Fitting a minibinder to an ArnR1-like winged helix-turn-helix domain

A surface that mixes charges, hydroxyl groups and greasy side chains poses an awkward problem: a binder must cover the nonpolar parts while replacing the water it strips from the polar ones. The target here, an ArnR1-like winged helix-turn-helix domain-containing protein from Nitrosopumilus, presented such a surface to an 89-residue helical minibinder. Every structure and binding outcome below came from computation, not experiment.

Target sequence: MYERSKHPRKGKYLNYEKIILEFLIKQEDDVTAVTIRIHTKISKSSFYEVLGRLRYYGYVDWIGEPQDWTSFVGITQKGKNYLKKFLLG

Starting binder: SRRRRARRALREIADIVSEYERAGGELSRETLDAIIEGLSAARNGDERNAPDLDRKIARLRSLSPETSPAERLRVVVEFAERLREMAAQ

This is the structural model for those sequences.
Amino acid sequence: MYERSKHPRKGKYLNYEKIILEFLIKQEDDVTAVTIRIHTKISKSSFYEVLGRLRYYGYVDWIGEPQDWTSFVGITQKGKNYLKKFLLG
Amino acid sequence: SRRRRARRALREIADIVSEYERAGGELSRETLDAIIEGLSAARNGDERNAPDLDRKIARLRSLSPETSPAERLRVVVEFAERLREMAAQ
């Protein structure tokens, strides 16, 4: 009998990382967290979790207070390199 | 500074709303909620405009769950020019 995974959002989070980074790489400058959430249409809880992971791994810089909707967010060079692996792979 | 970031966020929200208007888009409940959160964060950093922002936030929060996505957008579009004025102060 086949059992379903108990981790229903795992693939969803990987896709959200790509979506956020793809949005940020197109921006000429840092943008506010609220702008990213609106454009990517990711739910509030998922958005903050994924953005926090991107910051922890060094793929984005989060300028300002954590969870401040007016904080500026930009993609780092490490984040750009990581995104290239998604596109090539 | 908090005020500079708040004013930047207001301009970005106004730009997003204008993009939806030009595209003939509809404003989902989730996107409206994100806009309200962004306005709330911006008012915390913009004390001079906070009363005006609070009134606009209250109006957006008062929209019935039955309000259509098109009508939601129309209401926020009414604010866009004022938000740009606040950002330019």

Each mutant was built on and compared with the reference, the best design up to that point. Residues belong to the binder unless assigned to the target.

Mutant 1. Glu12Ala removed a helix 1 carboxylate that hydrogen-bonded to the target's Thr32 and Thr35, including the backbone of Thr32. According to the prediction, the binder became far worse at holding the target. No reliable pose emerged, plausibly because a methyl group cannot supply those bonds.

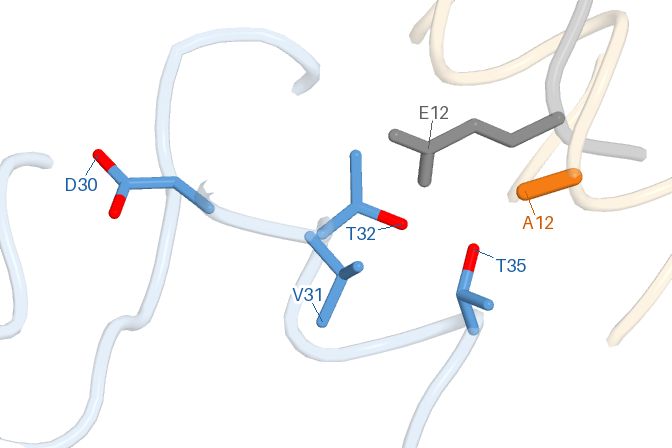
Glu12Ala beside target Thr32 and Thr35, with the old side chain gray, the new one orange and target residues blue. The close-ups each come from a single predicted structure, whose polar contacts are dashed; the description keeps to bonds found in a majority of the models.

Mutant 2. Glu12Arg reversed the charge facing the same threonines. For predicted binding, this was very harmful. The complex could not be placed with confidence. Arginine donates hydrogen bonds where glutamate accepts them, a likely mismatch here.

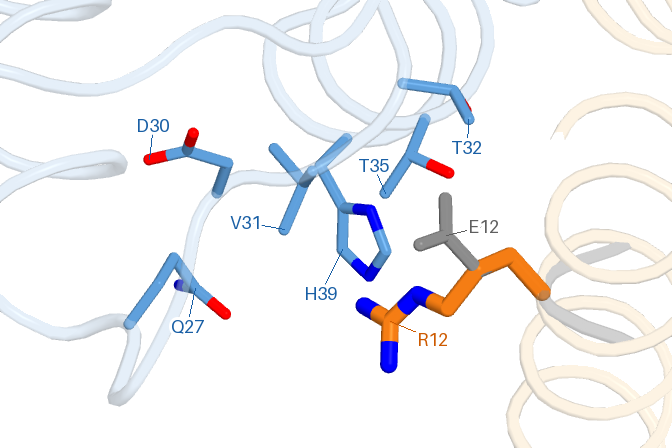
Glu12Arg overlaid on the reference pose, near target Asp30, Thr32 and Thr35.

Mutant 3. Glu12Phe exchanged the threonine-binding glutamate for an aromatic ring. With it installed, the design was modelled as a greatly inferior binder. Its docking was uncertain, suggesting that nonpolar bulk could not substitute for polar pairing.

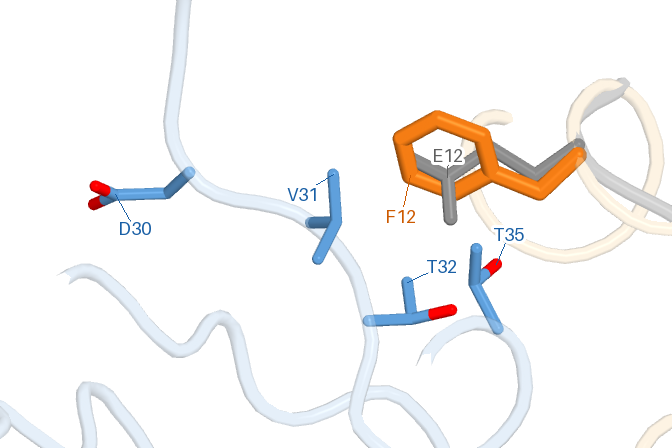
Glu12Phe overlaid on the reference pose, near target Val31, Thr32 and Thr35.

Mutant 4. Glu12Thr + Gly38Thr changed that glutamate and a helix 2 glycine that grazed target Val34. The mutant was predicted to bind less tightly than the reference, and had no dependable pose. Threonine may have been too short at position 12 or too large at 38, but the effects could not be separated.

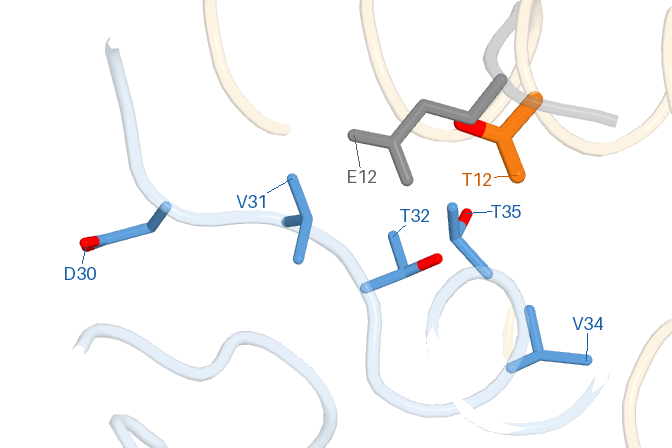
Glu12Thr with target Asp30, Val31, Thr32, Val34 and Thr35.

Mutant 5. Tyr20Gln replaced a helix 1 ring that lightly touched target Ile38 and Lys41. It rendered the binder less potent in the model, with no well-defined placement. Such faint contacts hardly explained the loss, though the ring may have supported the binder's own helices.

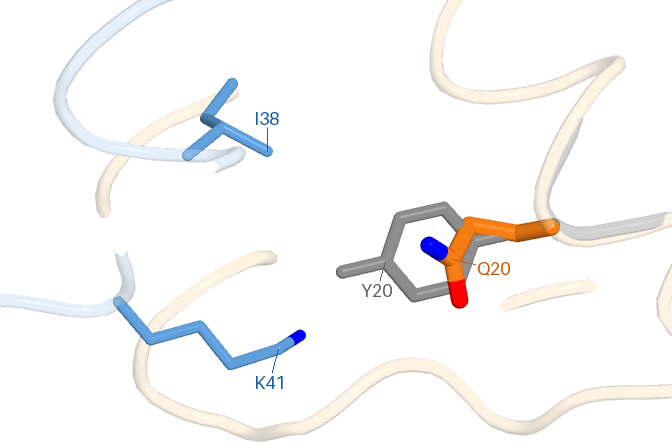
Tyr20Gln overlaid on the reference pose, near target Ile38 and Lys41.

Mutant 6. Ile35Arg altered a helix 2 residue that just brushed target Ile38. The prediction made this mutant much worse at holding the target. No trustworthy pose was found, perhaps because a long, charged side chain disrupted nonpolar packing.

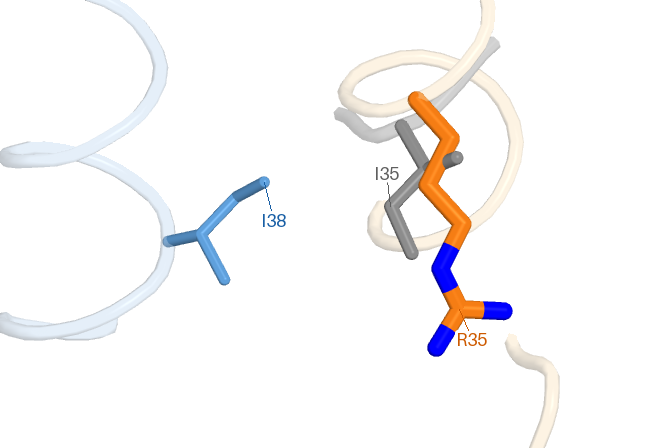
Ile35Arg beside target Ile38.

Mutant 7. Ile13Leu shifted the branch point of a helix 1 side chain that had no steady target contact. For computed binding, the edit was highly beneficial. Leu13 only skimmed target Val34, but Arg8 gained a salt bridge to target Asp29, Glu12 packed against target Val31, and Thr31 against target Ile38. Ala9 lost contact with target Thr70, and Ala34 with target Arg37. Leucine suits helices better than isoleucine and may have resettled the binding face. This mutant became the reference.

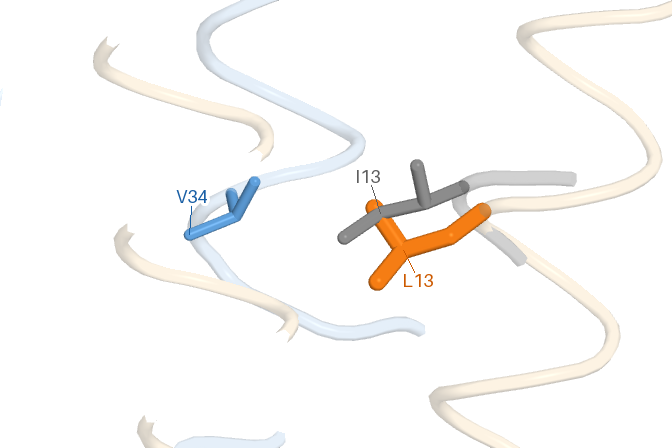
Ile13Leu beside target Val34.

Mutant 8. Arg8Val removed a helix 1 arginine that formed salt bridges with target Asp29 and Asp30, hydrogen-bonded to the latter's backbone and lay against target Phe72. The result was predicted to be a far inferior binder. Val8 made no lasting contact, and the links from Glu19 to target His39 and from Thr31 to target Ile38 vanished. The acidic loop apparently needed a long, positive partner.

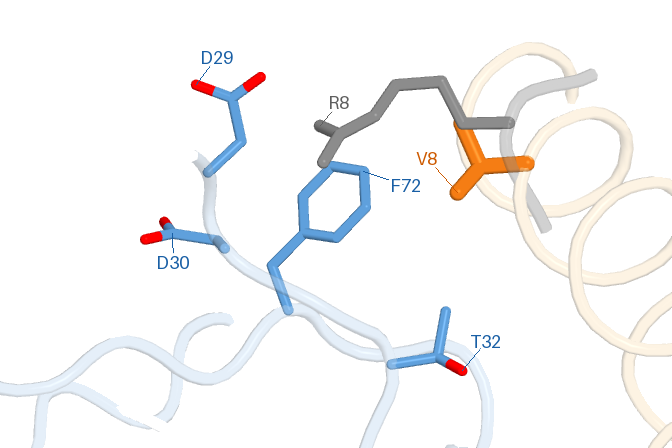
Arg8Val with target Asp29, Asp30, Thr32 and Phe72.

Mutant 9. Glu21Arg reversed a charge on helix 1 that had no regular partner on the target. The mutant was expected to bind about as tightly as the reference. Arg21 found no partner either, probably explaining the indifference, and the edit was not kept.

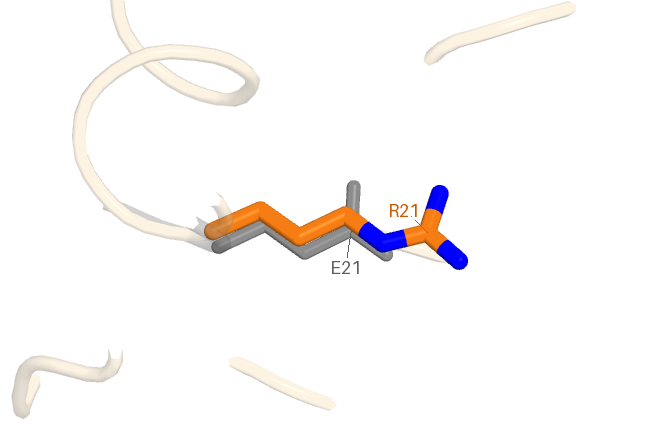
Glu21Arg, with no target residue close enough to draw.

Mutant 10. Glu19His + Gly38Phe replaced a helix 1 glutamate hydrogen-bonded to target His39 and the glycine next to target Val34. The pair rendered the modelled binder much less potent, without a credible pose. A lost hydrogen bond, a ring crowding the glycine's space, or both could have been responsible.

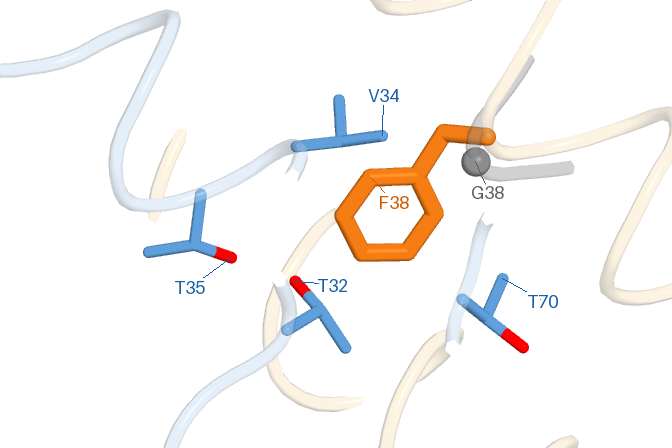
Gly38Phe with target Thr32, Val34, Thr35 and Thr70.

Mutant 11. Ile16Pro changed a helix 1 residue nestled against target Thr35, Ile38 and His39. According to the prediction, the binder's hold became far worse. The pose was unresolved. Proline lacks a backbone NH and probably distorted the helix while giving up isoleucine's packing.

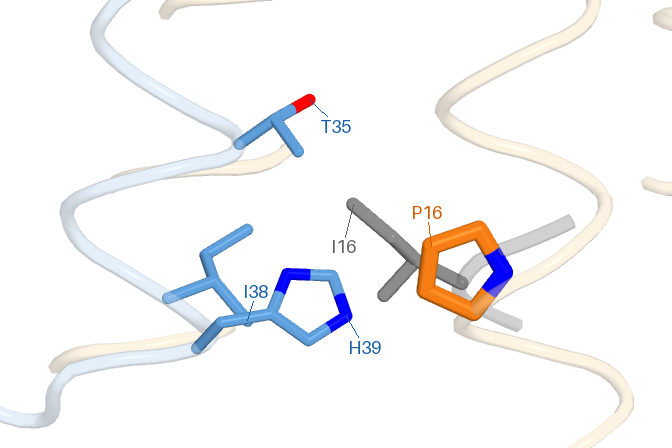
Ile16Pro overlaid on the reference pose, near target Thr35, Ile38 and His39.

Mutant 12. Glu37Asp + Glu47Pro shortened a helix 2 acid paired with target Arg37 and Lys44, and replaced a helix 3 residue without steady target contact. For predicted binding, the combination was beneficial. Asp37 kept the salt bridges and packed against target Trp69, while Pro47 stayed clear of the interface. Arg5 gained a salt bridge to target Asp68, and Ala9 and Ala34 recovered their earlier contacts, although those between Arg8 and target Asp29 and between Thr31 and target Ile38 lapsed. A closer-fitting acid or a stiffer backbone may have helped, but neither was tested alone. Both edits entered the reference.

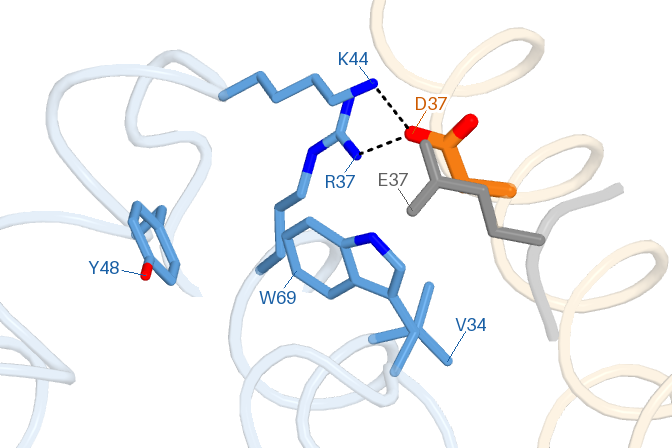
Glu37Asp with target Arg37, Lys44 and Trp69.

Mutant 13. Glu12Asp + Ala34Pro shortened the threonine-binding acid and replaced a helix 2 alanine resting on target Arg37 and Ile38. With both installed, the design was computed to be a much poorer binder. Pro34 retained the packing, but Asp12 scarcely reached the threonines, and Tyr20 lost a hydrogen bond to target Lys41. Insufficient reach was a likely cause, though proline may also have strained helix 2.

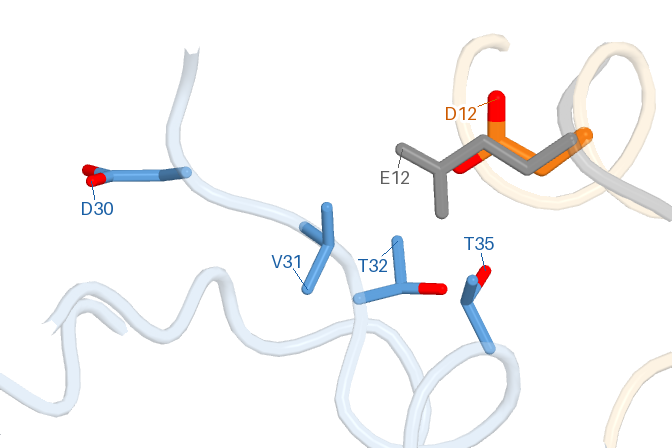
Glu12Asp with target Asp30, Val31, Thr32 and Thr35.

Mutant 14. Ala14Gly removed a helix 1 methyl group that made no consistent target contact. The mutant was predicted to bind more tightly and became the reference. Gly14 made no steady contact either, so the interface did not explain the gain, and glycine usually destabilizes helices.

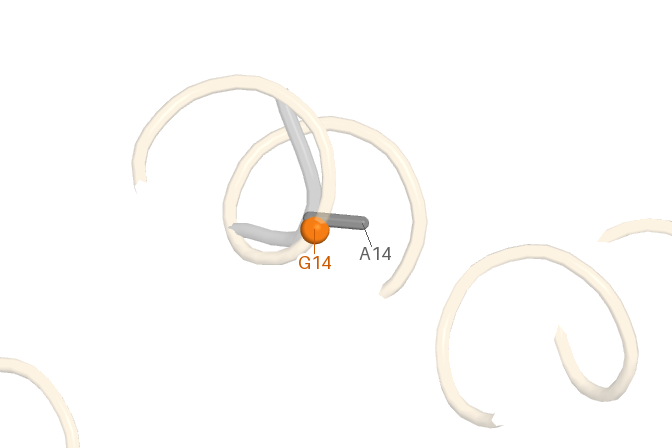
Ala14Gly, with no target residue near enough to show.

Mutant 15. Arg8Glu + Asp37Glu reversed the charge paired with target Asp30 and lengthened the acid contacting target Arg37, Lys44 and Trp69. Together they rendered the binder far less potent in the prediction, leaving its position uncertain. Repulsion between Glu8 and the acidic loop seemed the likelier cause, since earlier references had accommodated Glu37.

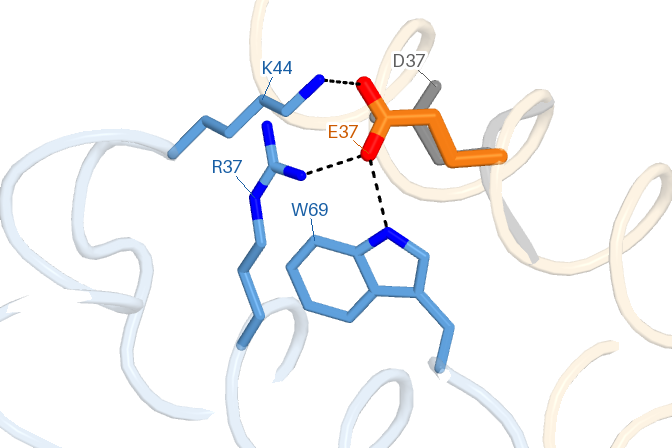
Asp37Glu with target Arg37, Lys44 and Trp69.

Mutant 16. Ala34Met + Ala41Ser changed helix 2 alanines, the first touching target Arg37 and Ile38, the second target Trp69. According to the prediction, the binder held the target about as well as before. Met34 additionally reached target Lys41, and Ser41 hydrogen-bonded to the backbone of target Trp69. Leu13 packed against target Val34, and Thr31 bonded to target Lys41. The costs of shedding water and ordering side chains may have cancelled these gains. The reference stayed unchanged.

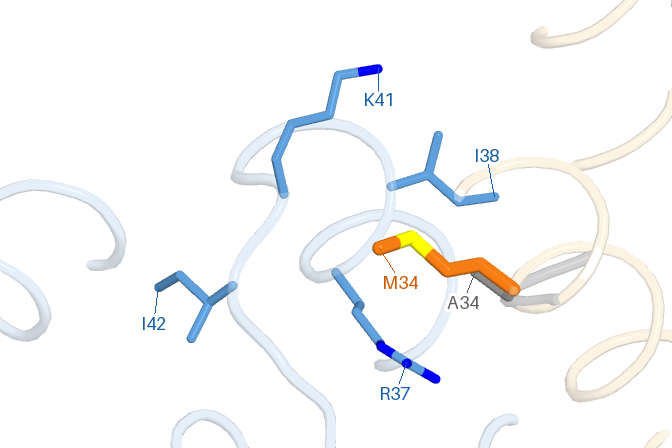
Ala34Met with target Arg37, Ile38, Lys41 and Ile42.

Mutant 17. Ala42Arg enlarged a helix 2 residue in slight contact with target Thr70. For modelled binding, this was severely harmful. Arg42 merely brushed target Trp69. Arg8 regained target Asp29, but Arg4 left target Phe72, and Arg5 left target Gly64 and Thr70. The added bulk may have displaced the start of helix 1.

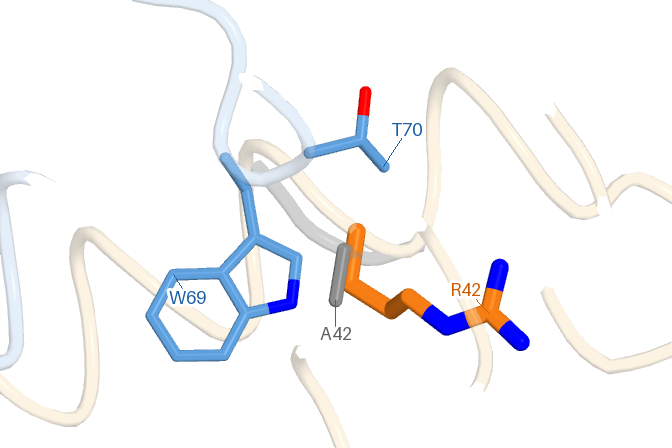
Ala42Arg with target Trp69 and Thr70.

Mutant 18. Glu12Trp + Asp37Glu put an indole opposite the target's threonines and lengthened the acid paired with target Arg37 and Lys44. The outcome was a greatly inferior predicted binder with no convincing pose. Trp12 was the main suspect, given the phenylalanine result, although it was not tested alone.

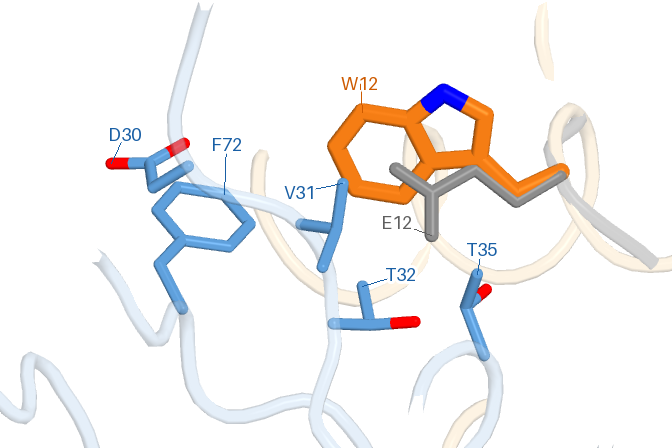
Glu12Trp overlaid on the reference pose, near target Thr32, Thr35 and Phe72.

Mutant 19. Glu12Gln kept the shape of the residue bonded to target Thr32 and Thr35 but removed its charge. The mutant was predicted to bind far less tightly than the reference. Gln12 still hydrogen-bonded to target Thr35 and the backbones of target Asp30 and Thr32, and packed against target Val31. Arg8, Thr31 and Asn44 gained contacts, but Arg4 and Arg5 lost the same packing as in mutant 17. A neutral amide, being a weaker acceptor, apparently could not replace the carboxylate.

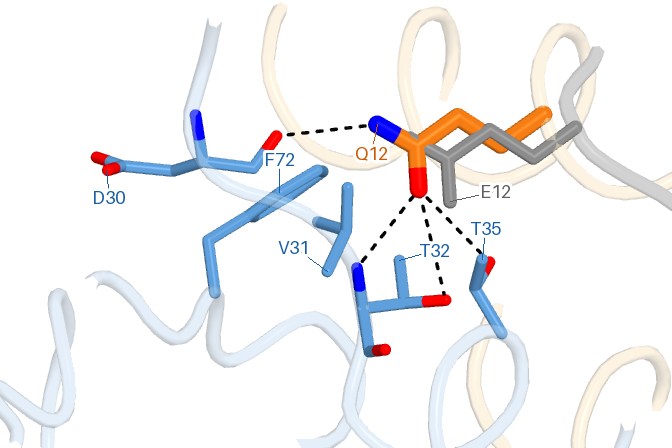
Glu12Gln with target Asp30, Val31, Thr32, Thr35 and Phe72.

The best design was mutant 14, carrying Ile13Leu + Ala14Gly + Glu37Asp + Glu47Pro. It was predicted to bind far better than the starting design, with a confidently modelled interface.

Final binder: SRRRRARRALRELGDIVSEYERAGGELSRETLDAIIDGLSAARNGDPRNAPDLDRKIARLRSLSPETSPAERLRVVVEFAERLREMAAQ

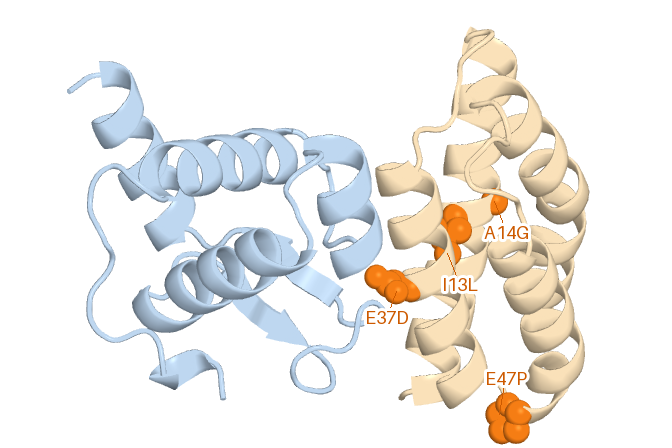
The final complex, with the target pale blue, the binder pale orange and side chains that differ from the start as orange spheres.

The predictions favored glutamate at position 12, apparently for both its charge and its reach to target Thr32 and Thr35, and arginine at 8 against target Asp30 and Phe72. Nearby, Arg4 and Arg5 covered target Phe72, with Arg5 also pairing with target Asp68, while Ala9 rested on target Thr70. Ile16 supplied nonpolar packing against target Thr35, Ile38 and His39. On helix 2, the favored design offered an acid at 37 to target Arg37 and Lys44, flanked by alanines at 34 and 41, where methionine and serine together were also tolerated. Leucine at 13 and glycine at 14 improved predicted binding despite little or no direct contact.

The predictions argued against every tested replacement of Glu12 or Arg8, proline at 16, glutamine at 20, and arginine at 35 or 42. Enlarging Gly38 also looked risky, though it was only tried alongside other edits.